The nanobody in this design run covers a varied surface on a DUF402 domain-containing protein from Paenibacillus. Strands bearing aliphatic and aromatic side chains lie between arginine-rich loops and an acidic stretch of helix. All structures and binding effects described here are computed estimates, and only experiments could confirm them.

Target sequence: MKQKIANRPHWSRIVQKRYYQRNVNDDVFEGYVSFLCLDKVREPLFVQYAEERICIAADGYTWLMLFPANRHHSITVMLDTQDQVLQWYFDIIKHMELNDEGVPVIHDLYLDLVLLPGGSYHILDEEELQEALDNGTIGTEDYEMAVQELESVRQSIENGNNPYVLHVQKYVELLRECRSI

Starting nanobody: QVQLVESGGGLVQAGDSLRLACAASGITSSLPAMGWFRQAPGKEREYIARIYTSDGSTYYADSVKGRYTISRDNAKNTAYLQMNSLKPEDTANYYCAALEDYLYKDQESFYDYWGQGTQVTVSS

Predicted structure:
């Protein structure tokens, strides 16, 4: 099962970074908010969605991450140099835990959804989930939970009710406070 | 610094098999994935296969599914691509690549380390 660590300690593409983390318990969720400020990268990172190419990591970008406790999703919001949202990236996860340094670690269940600011979204890696089930890496319970959670996220986006999209500016303001210290 | 070196390319006839190897050196941390790409003359590079280090799970592009098999020897830090039933359309430079971190995964831009490539030419 794939693991992702919030501060990306092994990712050498990031030449210079700052990392901030806060506990939150507010009207949106309870858990952790993390900010990975990409002060200098070795080279920009682009991603392709159908006909659209987006730069998701470059000098001065920030990855704002939301880790709701006891939920089967986490969110990475990629911000440009003006703190404008480039995309919301939803990971479907088995669970989130803290490592020995207190940093969030997610255990990824392969399915992902990317929401773009214009309102279009893309579901990613359905083939990986099916392959993991077929080869016994995950059981049917994990498979069904991942599909169910993805559908719940998708419905919240289509209905305009996704709280992480609706309230993203709250956490952008928190980021600005962290940077000013 | 991680270096990837491909070997096993060459000239073969349609229907033949070849096995490519990619040896990784300079590893100071695990490489979560190793994969194979190919580029035919005048074409964009194609992502064709990948294997995860943690669980050995694989991906294959539709163009090679059923004919190619990727495997890995973790003790030797070497990935292999077994290519069977080769066709002239498989003629390309074949590149090994490796991920440093599980980001999005399966897109070319996420691969941090690249080999120099090995040529495979399939004559009719």
């Amino acid at each position: 099962m794939k693991q992702k660590i919030a501060n990306r300690p092994h990712w050498s593409r990031i030449v210079q970074k700052r990392y901030y983390q806060r506990n939150v318990n507010d009207d949106v969720f309870e858990g952790y908010v993390s900010f990975l400020c990409l002060d200098k990268v070795r080279e920009p990172l682009f991603v392709q969605y159908a006909e659209e190419r987006i730069c998701i990591a470059a000098d001065g970008y920030t990855w704002l991450m939301l880790f709701p406790a006891n939920r089967h999703h986490s969110i990475t919001v990629m911000l440009d140099t003006q703190d404008q949202v480039l995309q919301w990236y939803f990971d479907i996860i088995k669970h989130m835990e803290l490592n020995d340094e207190g940093v969030p670690v997610i255990h990824d269940l392969y399915l992902d959804l990317v929401l773009l600011p214009g309102g279009s979204y893309h579901i990613l890696d359905e083939e990986e989930l099916q392959e993991a089930l077929d080869n016994g890496t995950i059981g049917t319970e994990d498979y069904e939970m991942a599909v169910q959670e993805l559908e719940s996220v998708r419905q919240s986006i289509e209905n305009g009710n996704n709280p992480y999209v609706l309230h993203v500016q709250k956490y952008v303001e928190l980021l600005r406070e962290c940077r000013s210290i | 610094q991680v270096q990837l070196v491909e070997s096993g390319g060459g000239l073969v006839q349609a229907g033949d098999s070849l096995r490519l190897a990619c040896a990784a050196s300079g590893i100071t941390s695990s490489l979560p994935a190793m994969g194979w790409f190919r580029q035919a003359p005048g074409k964009e590079r194609e992502y064709i296969a990948r294997i995860y280090t943690s669980d050995g799970s694989t991906y294959y592009a539709d163009s090679v599914k059923g004919r190619y098999t990727i495997s890995r020897d973790n003790a030797k830090n070497t990935a292999y691509l077994q290519m069977n039933s080769l066709k002239p359309e498989d003629t390309a430079n074949y590149y090994c690549a490796a991920l440093e971190d599980y980001l999005y995964k399966d897109q070319e831009s996420f691969y941090d380390y690249w080999g120099q490539g090995t040529q495979v030419t399939v004559s009719s």

Residues are numbered sequentially along each chain, without an antibody numbering scheme. In the starting model, the binder's CDR3 makes most of the contacts. Its Y104 and F110 rest on the target's strands, while its D101 and D112 pair with target arginines. From CDR2, R50 and Y52 reach the target's E128.

Each mutant is built from the reference, the best design so far, and compared with it. Substitutions are always in the binder.

## Mutant 1: T58→A

T58→A, in CDR2, is predicted to stabilize the complex. The threonine only grazes the target's E131, and alanine keeps no steady contact. Elsewhere, the binder's Y59 settles against target E128 and E131, and its L103 against target Y89, while binder D55 and E100 lose some packing. The benefit may therefore be indirect, with a smaller side chain letting its neighbour sit better on the helix. This mutant becomes the reference.

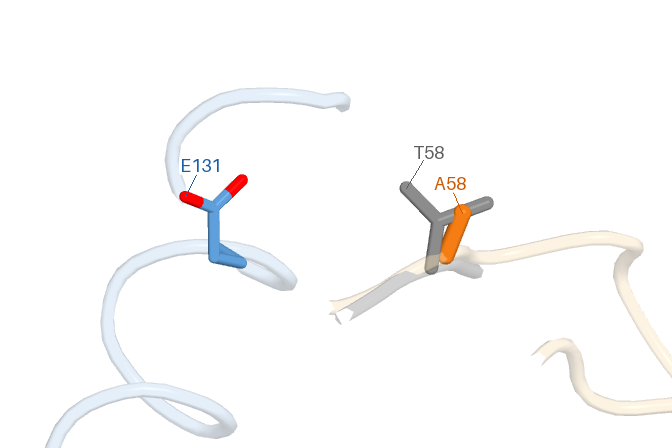
T58→A near target E131, with the old side chain in gray, the new one in orange and target residues in blue. The close-ups each come from a single predicted structure, whose polar contacts are dashed; some don't hold up in repeat predictions, and the text doesn't count them.

## Mutant 2: D101→E and K105→L

Together, the CDR3 substitutions D101→E and K105→L leave the ranking about the same. Glutamate keeps the aspartate's salt bridge to target R8 and its packing on W11, and adds packing on R8. Leucine gives up the lysine's salt bridges to target D125 and E128, and only brushes K2 and E128. A gain and a loss could be cancelling, but this pair alone cannot show that. Neither is kept.

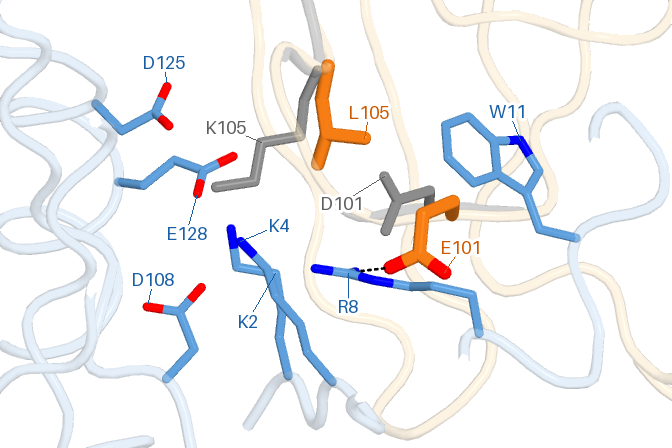
D101→E and K105→L with target residues including K2, R8, W11, D125 and E128.

## Mutant 3: D101→L

D101→L is predicted to be tolerated, with no clear gain or loss. Leucine still packs on the target's W11 but cannot form a salt bridge with R8. The charge here thus seems dispensable, perhaps because a nonpolar side chain against the tryptophan makes up for it. The reference keeps its aspartate.

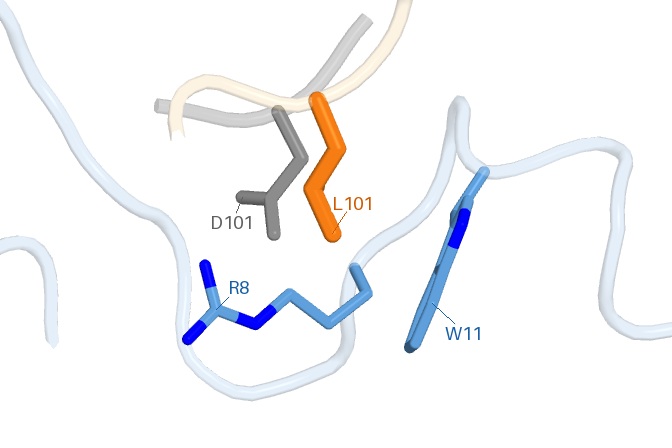
D101→L beside target R8 and W11.

## Mutant 4: Y59→R

With Y59→R in CDR2, the design ranks lower. Tyrosine packs on the target's E128 and E131, whereas arginine forms salt bridges with D125 and E127. A positive charge looks a natural match for this acidic patch, but exposed ion pairs compete with water and may be worth less than the packing they replace. The binder's E100 also loses its packing on target W11. The substitution is dropped.

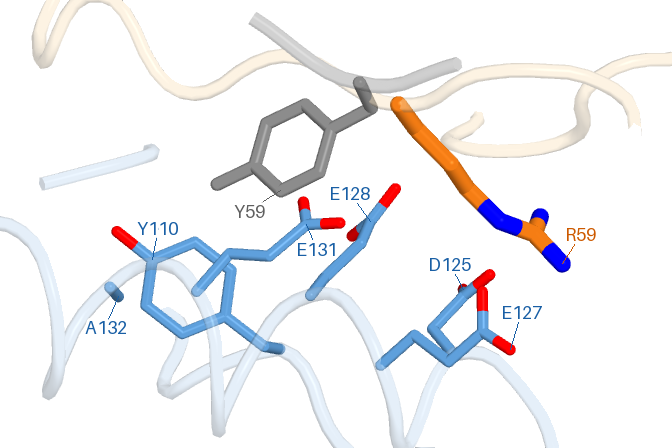
Y59→R among target D125, E127, E128 and E131.

## Mutant 5: F110→R

Changing CDR3's phenylalanine, F110→R, is predicted to destabilize the complex. The ring covers the target's L45, V47 and I56, and arginine retains only L45. These aliphatic side chains offer nothing to pair with a charge, so the likely cost is the loss of hydrophobic burial. Phenylalanine stays.

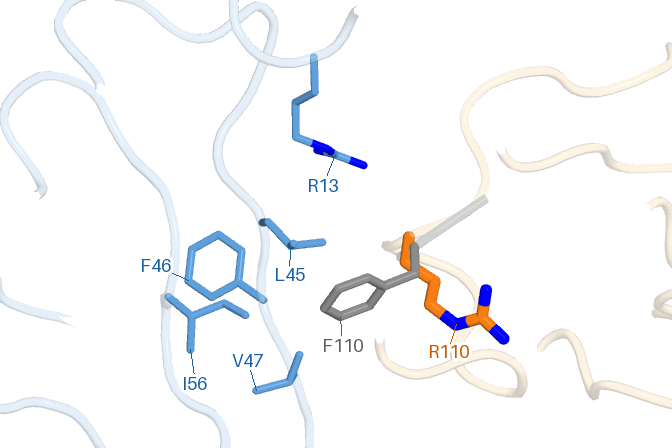
F110→R with target residues including L45, V47 and I56.

## Mutant 6: Y59→I and Y102→K

The combination of Y59→I in CDR2 and Y102→K in CDR3 ranks far lower. In the reference, Y59 lies on the target's E128 and E131, and Y102 on its K2 and K4. The mutant yields no reliable bound model, so its contacts are unknown. Placing a lysine beside two target lysines could be repulsive, and branched isoleucine may fit the helix poorly, but the two effects cannot be separated. Both are discarded.

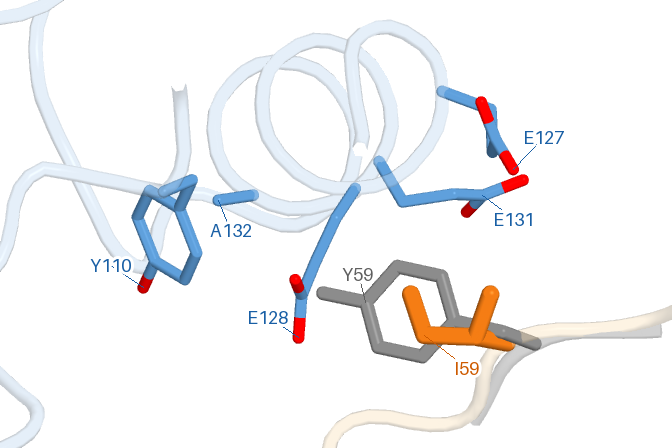
Y59→I near target E127, E128 and E131.

## Mutant 7: Y59→K and L103→V

Y59→K, paired with L103→V in CDR3, is predicted to be severely damaging. Besides removing the tyrosine from the helix, it shortens a leucine that packs on the target's W63 and Y89 and makes a backbone hydrogen bond to Y89. Valine may not reach those rings, and lysine may share arginine's shortcomings at position 59. With no trustworthy placement of the binder, neither idea can be checked. The reference is unchanged.

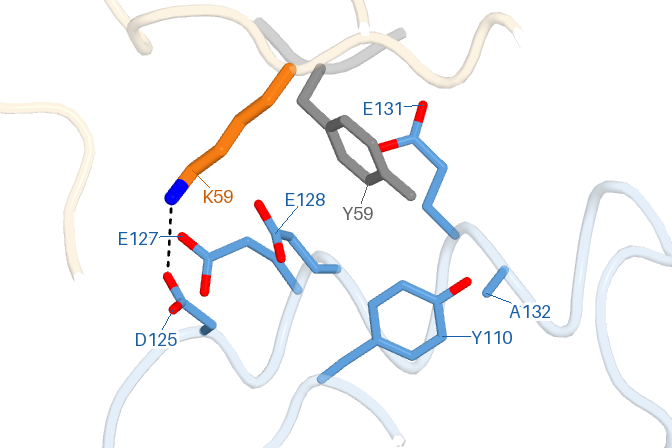
Y59→K near target D125, E127, E128 and E131.

## Mutant 8: S57→G

S57→G, in CDR2, makes little difference to the ranking. Neither serine nor glycine holds a steady contact with the target, so the side chain appears to contribute little. The binder's Q107 loses its packing on target V47, without evident cost. The serine is retained.

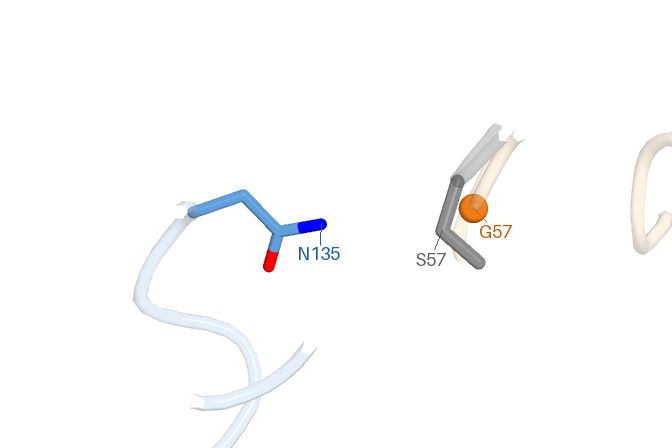
S57→G in the vicinity of target N135.

## Mutant 9: S29→L and Q107→R

Introducing S29→L in CDR1 with Q107→R in CDR3 is predicted to destabilize the complex greatly. The serine rests against the target's H10. The glutamine packs on target V47 and Q48 and hydrogen-bonds to the Q48 backbone. A longer, charged arginine could disturb that fit along the strand, or leucine could crowd the histidine. No dependable model of the complex emerges to decide between them, and neither is carried forward.

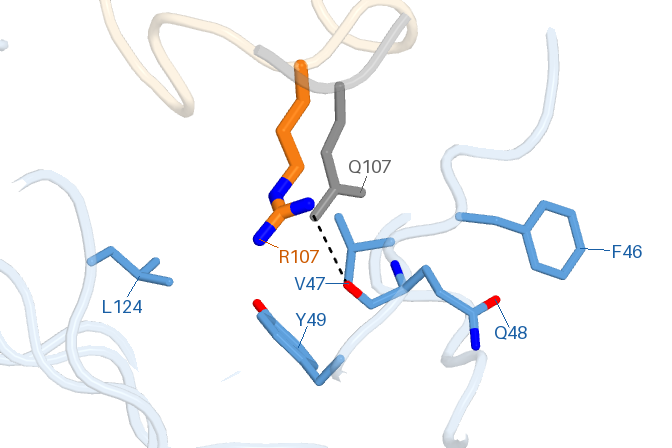
Q107→R beside target F46, V47, Q48 and Y49.

## Mutant 10: Y59→N

Y59→N ranks lower than the reference. The short, polar asparagine makes only glancing contact with the target's E131, where tyrosine packs on both E128 and E131. The binder's L103 also trades target Y89 for W11. Since both arginine and asparagine fall short, position 59 probably needs nonpolar surface to lay against the glutamates' methylene groups. Tyrosine remains.

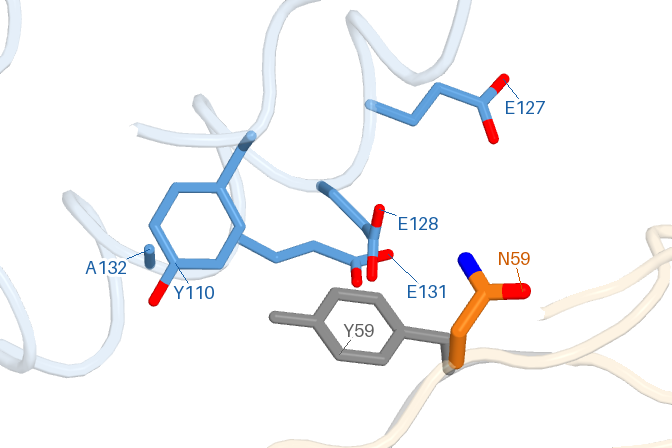
Y59→N facing target E127, E128 and E131.

## Mutant 11: S109→E

In CDR3, S109→E is predicted to be damaging. The backbone hydrogen bond to the target's R13 survives, but the serine's hydrogen bond to the backbone of target F46 gives way to a salt bridge with R53. Serine's hydroxyl can donate a hydrogen bond, which a carboxylate cannot. That short-range link seems more valuable than the new ion pair, and the substitution is rejected.

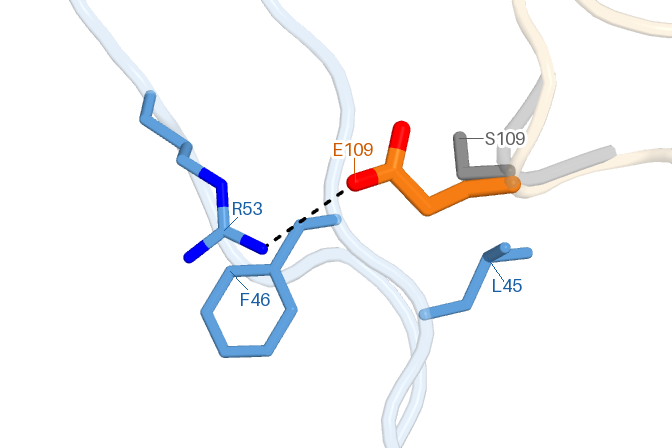
S109→E with target L45, F46 and R53.

## Mutant 12: S29→V and Y59→F

The pair S29→V and Y59→F is predicted to be tolerated, ranking about level with the reference. Valine packs on the target's H10 as serine does, and phenylalanine preserves the packing on E128 and E131. Unless opposite effects are cancelling, neither hydroxyl matters much, which fits the idea that Y59 works through its ring. The pair is not adopted.

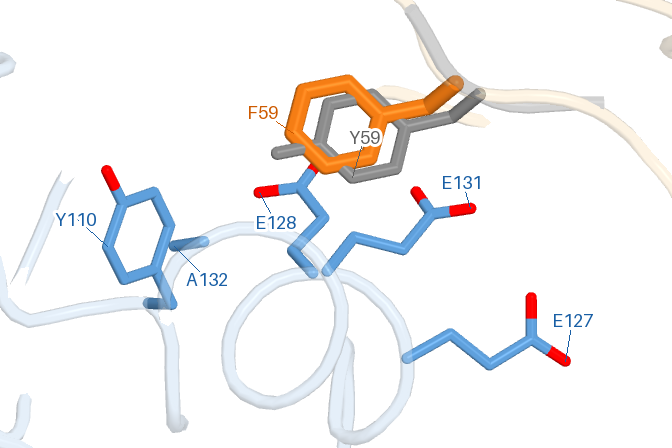
Y59→F against target E127, E128 and E131.

## Mutant 13: D55→S

D55→S, in CDR2, ranks far below the reference. The aspartate has only faint contact with the target's M1 and T137, yet the serine version cannot be placed convincingly on the target. Those contacts do not explain so large an effect. The aspartate might support the loop's shape or supply useful charge, though both are guesses. It stays in place.

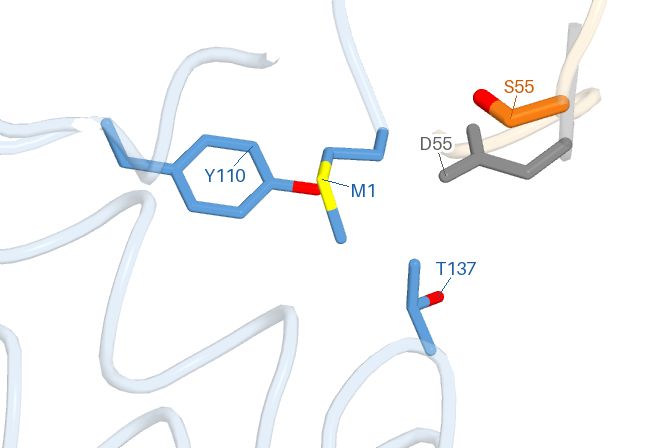
D55→S near target M1, Y110 and T137.

## Mutant 14: D101→E

On its own, D101→E is predicted to be advantageous. Glutamate keeps the salt bridge to the target's R8 and the packing on W11, and its extra methylene plausibly accounts for the added packing on R8. Aspartate offers the charge and leucine offers nonpolar surface, while glutamate may supply some of each.

Mutant 2 contains this same substitution on the same reference without improving, which suggests that K105→L offsets the gain by removing the salt bridges to target D125 and E128. The new reference carries T58→A and D101→E.

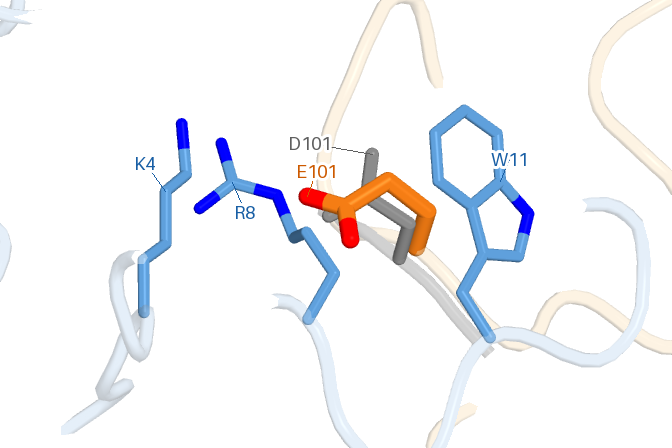
D101→E with target K4, R8 and W11.

## Mutant 15: S54→D and S109→P

Combining S54→D in CDR2 with S109→P in CDR3 is predicted to be highly damaging. S54 has no steady target contact, whereas S109 hydrogen-bonds to the target's R13 and F46. Proline lacks both a hydroxyl and a backbone NH, and it restricts the loop's shape, making it the likelier cause. Still, no credible bound structure results, and the two changes are not separated here. Neither is kept.

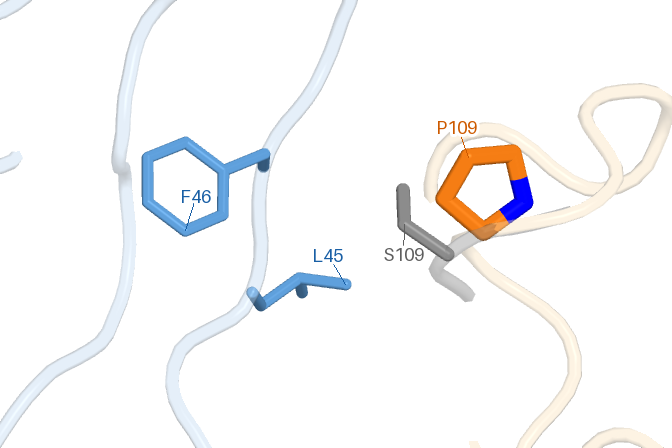
S109→P next to target L45 and F46.

## Mutant 16: Y59→M

Y59→M leaves the predicted stability essentially unchanged. Methionine packs on the target's E127 and E128 in place of E128 and E131. The binder's D55 gains contacts with target Y110 and T137, while its F110 loses target I56. Aromaticity thus seems optional at position 59, provided the side chain is large and nonpolar enough to cover the helix. The reference keeps tyrosine.

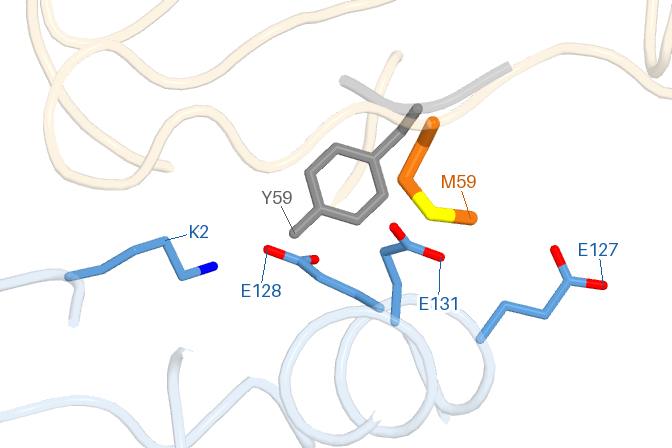
Y59→M with target K2, E127, E128 and E131.

## Mutant 17: Y113→R

The design with Y113→R, at the end of CDR3, ranks neither clearly higher nor lower. It loses a hydrogen bond to the target's S12 and brings a positive charge close to target R42. Meanwhile, the binder's L103 gains a backbone hydrogen bond to target Y89, and its K105 gains packing on target D125 and a salt bridge to target D112. These gains may balance the local penalty. The substitution is left out.

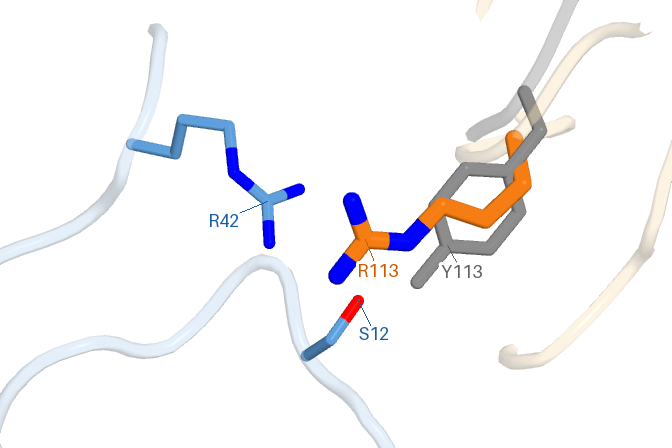
Y113→R near target S12 and R42.

## Mutant 18: P32→V and S54→D

Together, P32→V in CDR1 and S54→D in CDR2 are predicted to stabilize the complex substantially. Position 32 has no steady target contact before or after, and the new D54 only skims the target's K2. The gains appear among other binder residues: D55 forms a salt bridge with target K2, R50 forms one with E127, and Y59 extends its packing to E127. Binder E101 loses its packing on R8 but keeps the salt bridge.

Removing the proline may let the loops settle differently, and the added aspartate may help attract K2, but neither substitution is tested alone. The result does strengthen the suspicion that S109→P is the problem in mutant 15. Both substitutions are kept.

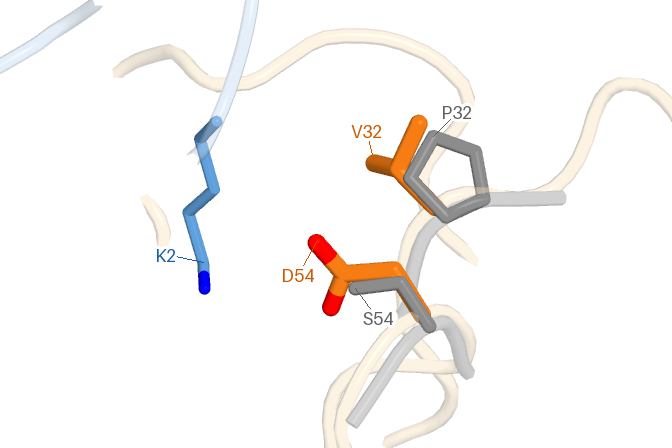
P32→V and S54→D, shown with target K2.

## The final design

Mutant 18 is the best design overall. It carries P32→V, S54→D, T58→A and D101→E, ranks far higher than the starting nanobody, and has a confidently predicted interface.

Final sequence: QVQLVESGGGLVQAGDSLRLACAASGITSSLVAMGWFRQAPGKEREYIARIYTDDGSAYYADSVKGRYTISRDNAKNTAYLQMNSLKPEDTANYYCAALEEYLYKDQESFYDYWGQGTQVTVSS

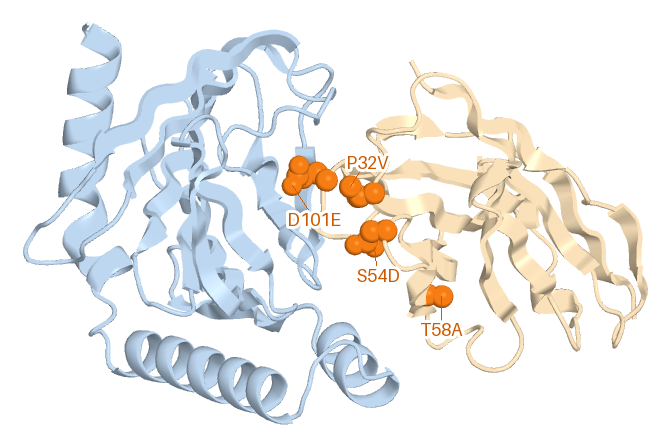
The final complex, with the target in pale blue, the binder in pale orange and the side chains that differ from the start as orange spheres.

## What the predictions favor

On the target's strands, the predictions favor hydrophobic side chains from CDR3. Binder F110 covers L45, F46, V47 and I56, and arginine is a poor replacement. Binder L103 meets W11, W63 and Y89, while Y104 packs on the strands and hydrogen-bonds to Y49 and Q87, although neither is varied alone. Binder Q107 and S109 hydrogen-bond to the target's backbone, and position 109 favors the small serine over glutamate and probably proline.

The basic loops suit acidic partners: binder E101 for R8, D112 for R13 and R42, and D55 for K2. Glutamate is the best residue tried at 101, and D55 should not be swapped for serine. Around the acidic helix, binder R50 and K105 supply salt bridges, but position 59 favors a large, mostly nonpolar side chain such as tyrosine, phenylalanine or methionine over arginine or asparagine.

Positions with little direct contact also matter, since the models favor alanine at 58 and the pairing of V32 with D54. The main thing to avoid is trading established packing or a hydrogen bond to the target's backbone for a new salt bridge, an exchange that ranks lower at both 59 and 109.